A protein surface that mixes methionines, prolines and small strand residues with charged arginines poses an awkward chemical problem. A binder has to cover the greasy parts without stranding polar groups away from water. The site here belongs to a lipocalin-like domain-containing protein from Pseudoxanthomonas suwonensis, and its partner is a helical minibinder of 76 residues.

The target: MKSRRSMMFVLLPLLSLAGGAQAATDACVVGTWEPVGNAATDWMQRNAPGMQVAIAQQQGTLEFRGDGSYAAGGSAEATATSASGMSATTRDAQFQAQGSWSTAGGRLTLRPSRESTSGTMKIQVPGGRTLEMPMPRGPAQVQDMQYACSGAELETRMAIRNATPIVQRYRRLR

The starting binder: MEEKERSNEEKKYYKEKLKEFLKEDDDDDDDENVKEFLKFMKYVYVFFYDSFGFVSVVDMFDFLEDIVEELIEEFA

All the structures and binding effects below are computed predictions, and none has been measured. Each mutant is made from, and compared with, the best design so far, called the working design.

The first swap is E24D, in the binder's first helix, where Glu24 forms a salt bridge with target Arg129. The mutant ranks about the same. The shorter aspartate rests against the arginine without the bridge, suggesting that this pairing adds little.

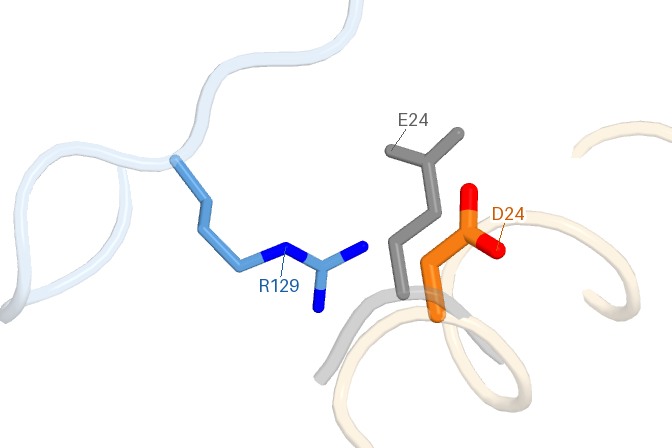
E24D beside target Arg129, with the old side chain gray, the new one orange and the target blue. In every panel, a dashed line is a polar contact in that particular model; some don't hold up in repeat predictions, and the text doesn't count them.

In S7A/D25T/F47I, binder Ser7 starts against target Pro139, Asp25 grazes target Arg129, and Phe47, in the second helix, sits among target Ala40, Met44, Val53, Ile55, Ala78 and Ala80. The ranking holds steady. Ile47 keeps only Met44 and Val53, while Ala7 stays on the proline and Thr25 hydrogen-bonds to the arginine. New polar contacts may offset the lost packing.

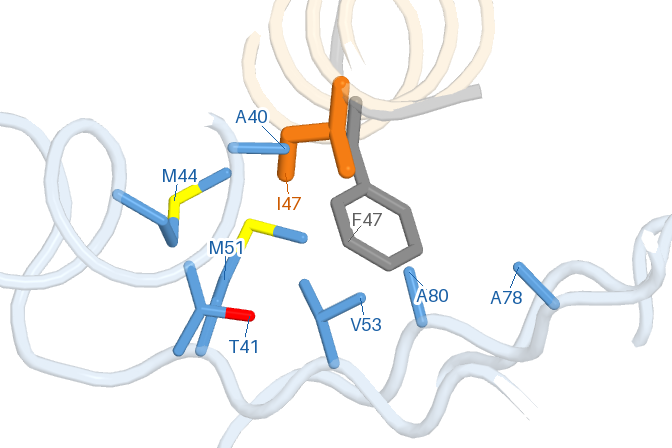
F47I among target Ala40, Met44, Val53 and Ala78.

R6K changes binder Arg6, which lies near the similarly charged target Arg137. By the model, binding is about as likely as before. Lysine finds no lasting contact, so easing that repulsion seems to gain little.

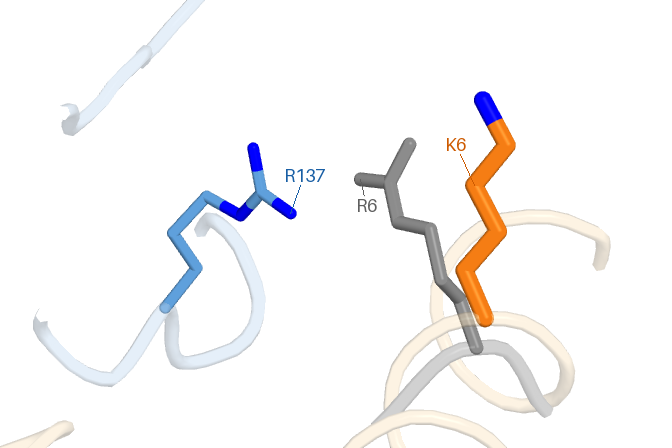
R6K with target Arg137.

F21M/Y43L/E65Q replaces two binder rings: Phe21, on target Val125 and Arg129 through Leu131, and Tyr43, on target Trp43, Met44, Asn47 and Ala48. Binder Glu65 only brushes target Asn162. This mutant underperforms in silico. Met21 preserves its predecessor's contacts and Gln65 skims target Arg161, but Leu43 loses Asn47 and Ala48. Poorer coverage of that target helix is a plausible cause, though the swaps are not separated.

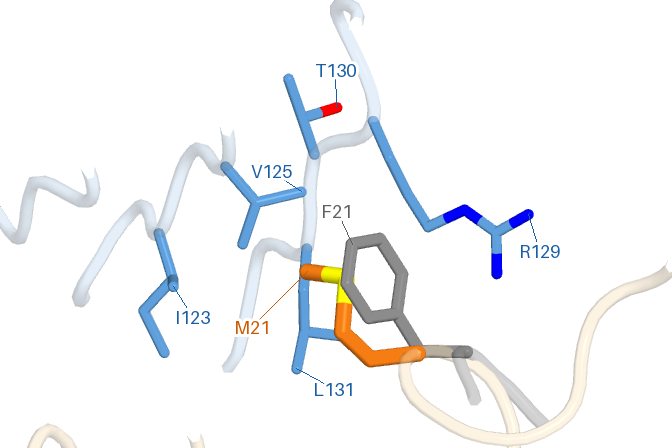
F21M against target Val125, Arg129 and Leu131.

Next comes E10Y/Y45D/D59T. Binder Glu10 hydrogen-bonds to the backbone of target Arg137, Tyr45 lies on target Met121, Met135 and Pro136, and Asp59, in the third helix, meets target Pro139 and Gln141. The result is roughly a tie. Asp45 gives up the tyrosine's packing and Thr59 keeps only Gln141, while Tyr10 reaches target Pro134 and bonds to the Met135 backbone. Gains and losses may cancel.

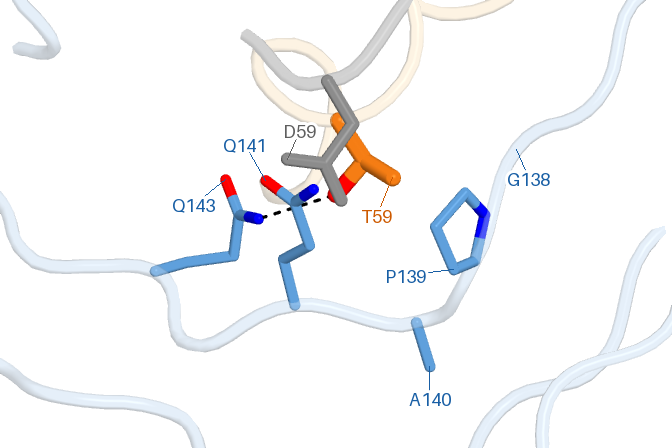
D59T near target Pro139, Gln141 and Gln143.

K17F/F47I/F54I repeats the swap at binder Phe47. It also changes Lys17, which touches target Met133 and bonds to the Glu132 backbone, and loop residue Phe54, which covers target Ala72, Gly73 and Phe95. The mutant ranks far lower. Phe17 packs without the hydrogen bond, Ile47 again fills less space, and Ile54 shifts toward target Ala97. Since F47I is tolerated in other company, suspicion leans toward the other swaps or the combination.

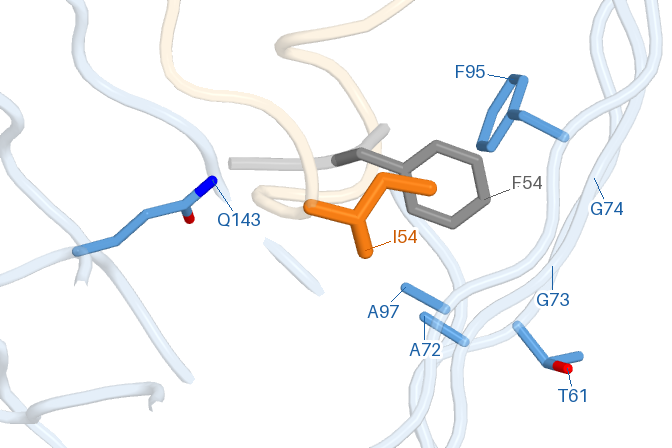
F54I among target Ala72, Phe95 and Ala97.

E3Q/E10Y/E65R removes three binder glutamates: Glu3 on target Ala140, Glu10 on target Arg137, and Glu65 at the fringe of target Asn162. It is less likely to bind, by the model. Gln3 loosens its contact, Tyr10 spreads along the target loop, and Arg65 lands against target Arg161. Repulsion between these arginines may contribute, as may the loss of negative charge.

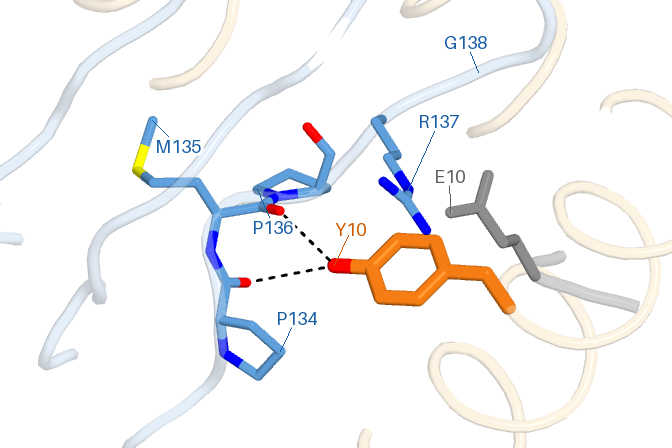
E10Y along target Pro134 through Gly138.

L18V/F21Y/F40W alters binder Leu18, on target Met133; Phe21, on the patch around target Val125; and Phe40, on target Met51, Ser82 and Met86 through Ala88. It underperforms by a wide margin in silico. Val18 retains its partner, Tyr21 loses target Val125 and Thr130, and Trp40 extends to target Ile123. The added hydroxyl or the bulkier ring could be upsetting a close fit.

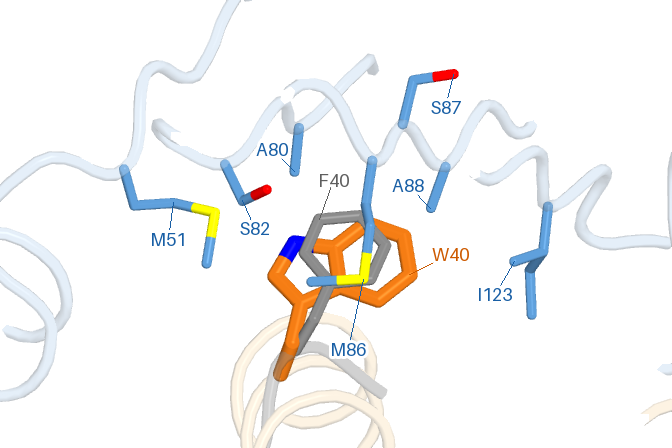
F40W against target Met51, Met86, Ala88 and Ile123.

R6A/Y14A/K17F stays within the binder's first helix. Arg6 neighbors target Arg137, Lys17 bonds to target Glu132, and Tyr14 lies on target Met133 and Pro136 while bonding to the Pro134 backbone. The model finds binding far less likely. Neither alanine holds a contact, Phe17 touches target Leu131, and the binder shifts, with its Glu10 and Tyr13 losing their partners. The ring at 14 may be an anchor, although K17F has now appeared in two large drops.

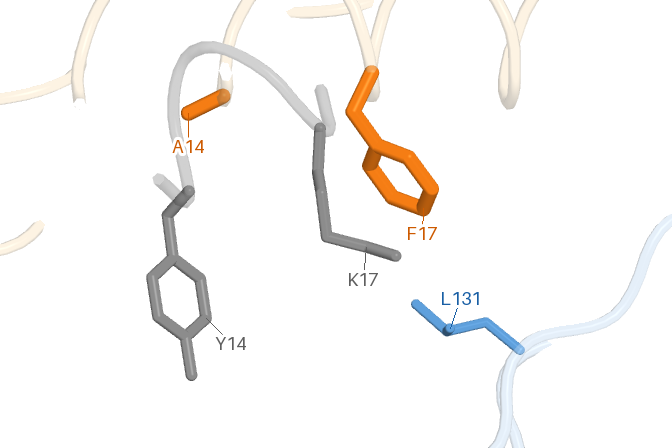
Y14A/K17F near target Leu131, with the old binder laid onto the new pose.

V55I enlarges a binder loop residue that hardly reaches target Gln143 and Met158. The ranking is essentially unchanged. Isoleucine makes the same glancing contacts, so the extra carbon apparently finds little to grip.

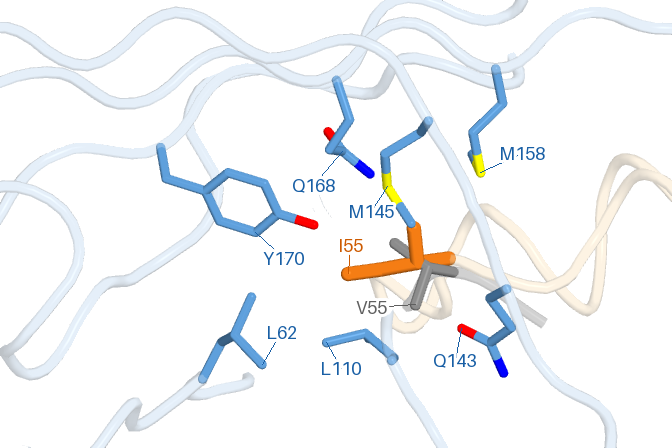
V55I near target Leu110, Gln143 and Met158.

D50I changes binder Asp50, late in the second helix, which bonds to the backbone of target Ala40 and touches target Ile166. The mutant outperforms the starting binder in silico and becomes the working design. Ile50 nestles among target Ala39, Ala40, Trp43 and Ile166, and its backbone bonds to target Gln168. This nonpolar niche probably suits a hydrocarbon better than a carboxylate, which is costly to pull out of water.

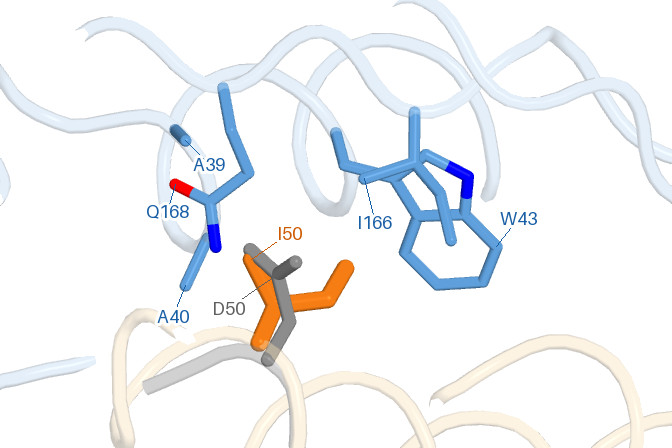
D50I among target Ala39, Ala40, Trp43 and Ile166.

On that background, S7F/V55P/D59I changes binder Ser7, on target Pro139; Val55, now on target Leu110; and Asp59, on target Gln141 and near the like charge of target Glu115. It ranks level with the working design, which stays. Phe7 and Ile59 both cover target Gly138 and Pro139, and Pro55 moves to target Leu62 and Met145. The contacts do not explain why this extra packing brings no benefit.

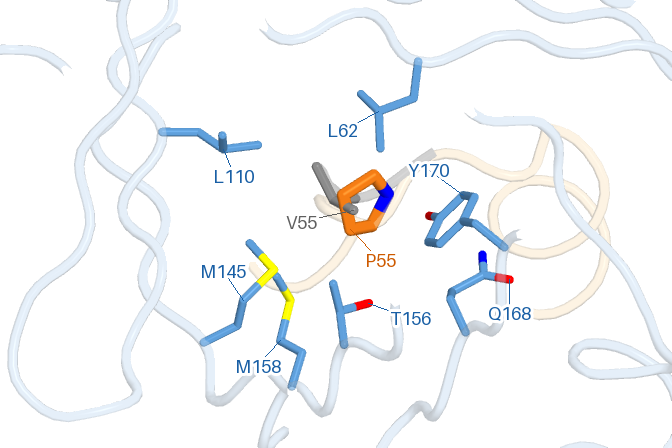
V55P with target Leu62, Leu110 and Met145.

S7V/S51A/F52L revisits binder Ser7, on target Pro139, along with the end of the second helix. There Ser51 bonds through its backbone to target Gln58, and Phe52 touches target Ser75, Ala76, Ala93, Phe95 and Met135. This mutant ranks higher, and all three swaps carry forward. Val7 stays on the proline, Ala51 keeps the bond and adds target Ile55, and Leu52 trades Met135 for target Gln94. A better fit against the strands, or alanine's preference for helices, could be responsible, but no swap can take sole credit.

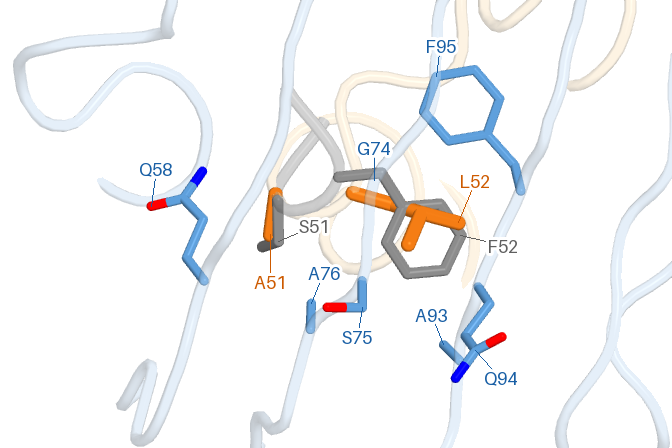
S51A/F52L near target Gln58, Ser75, Ala93 and Phe95.

R6Y/Y14F/M41V changes binder Arg6, now against target Arg137 and bonded to the Gly138 backbone; Tyr14, on target Met133, Pro134 and Pro136; and Met41, on target Met121 and Ile123. By the model it is more likely to bind, so it takes over as the working design. Tyr6 lies on Arg137 without a competing charge, Phe14 keeps the packing but loses the hydrogen bond, and Val41 scarcely reaches its neighbors. Replacing repulsion with ring contact may help, given that R6K, which merely withdraws, makes no difference.

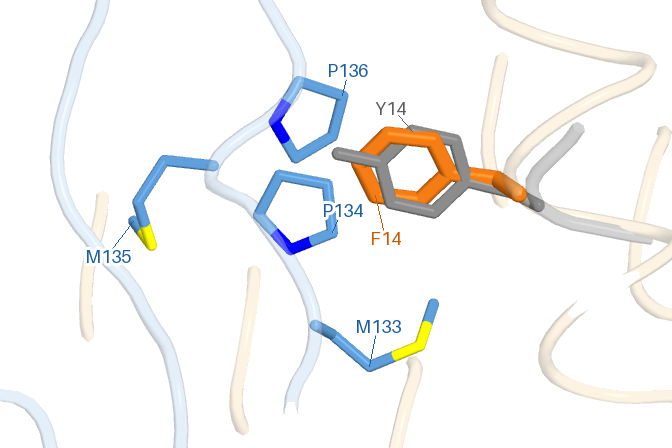
Y14F against target Met133, Pro134 and Pro136.

E24A trims binder Glu24, by now only in light contact with target Arg129. The mutant performs about equally in silico and is not kept. Alanine is just as peripheral, again suggesting that this charge matters little.

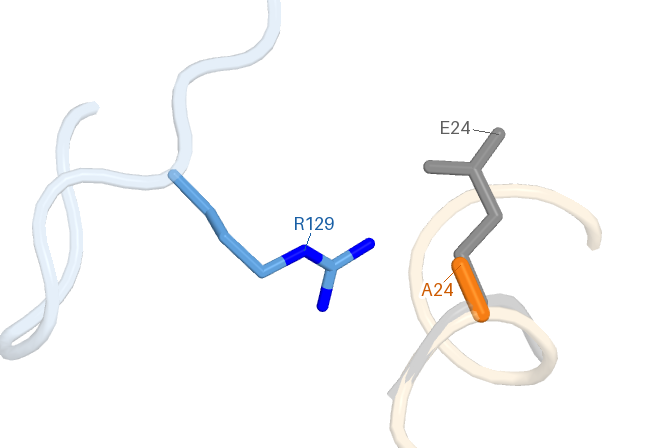
E24A beside target Arg129.

The best design overall carries R6Y/S7V/Y14F/M41V/D50I/S51A/F52L. It ranks far higher than the start, and its interface is predicted with confidence.

Its sequence: MEEKEYVNEEKKYFKEKLKEFLKEDDDDDDDENVKEFLKFVKYVYVFFYIALGFVSVVDMFDFLEDIVEELIEEFA

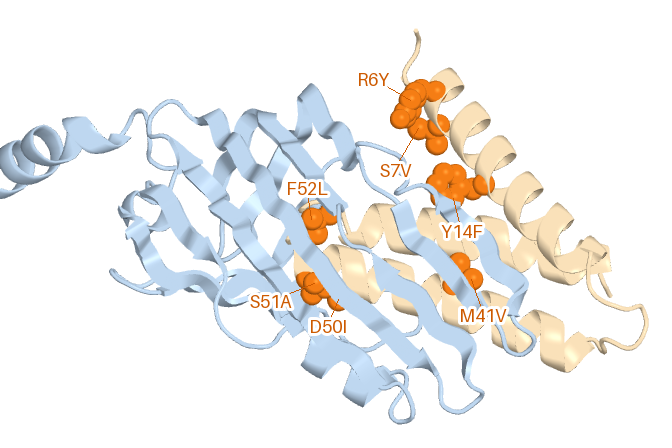
The final complex, with the target pale blue, the binder pale orange and the changed side chains as orange spheres.

The predictions favor a largely nonpolar second helix, with binder Phe40, Tyr43, Phe47 and Phe48 spread over the target's strands and the helix around its Trp43. The clearest preference is for isoleucine over aspartate at binder position 50, the only gain traced to a single swap. Alanine at 51 and leucine at 52 fit beside it, though they arrive as part of a group. On the first helix, the predictions favor a ring at 14 against target Met133 and the nearby prolines, with no hydroxyl needed, along with lysine at 17, phenylalanine at 21 and uncharged packing at 6 and 7. Binder positions 24 and 55 look permissive.

The warnings all come from combined swaps, so they are less certain. The predictions argue against stripping the rings from binder positions 14, 43 or 54, enlarging those at 21 and 40, putting phenylalanine at 17, or placing a positive charge beside target Arg161.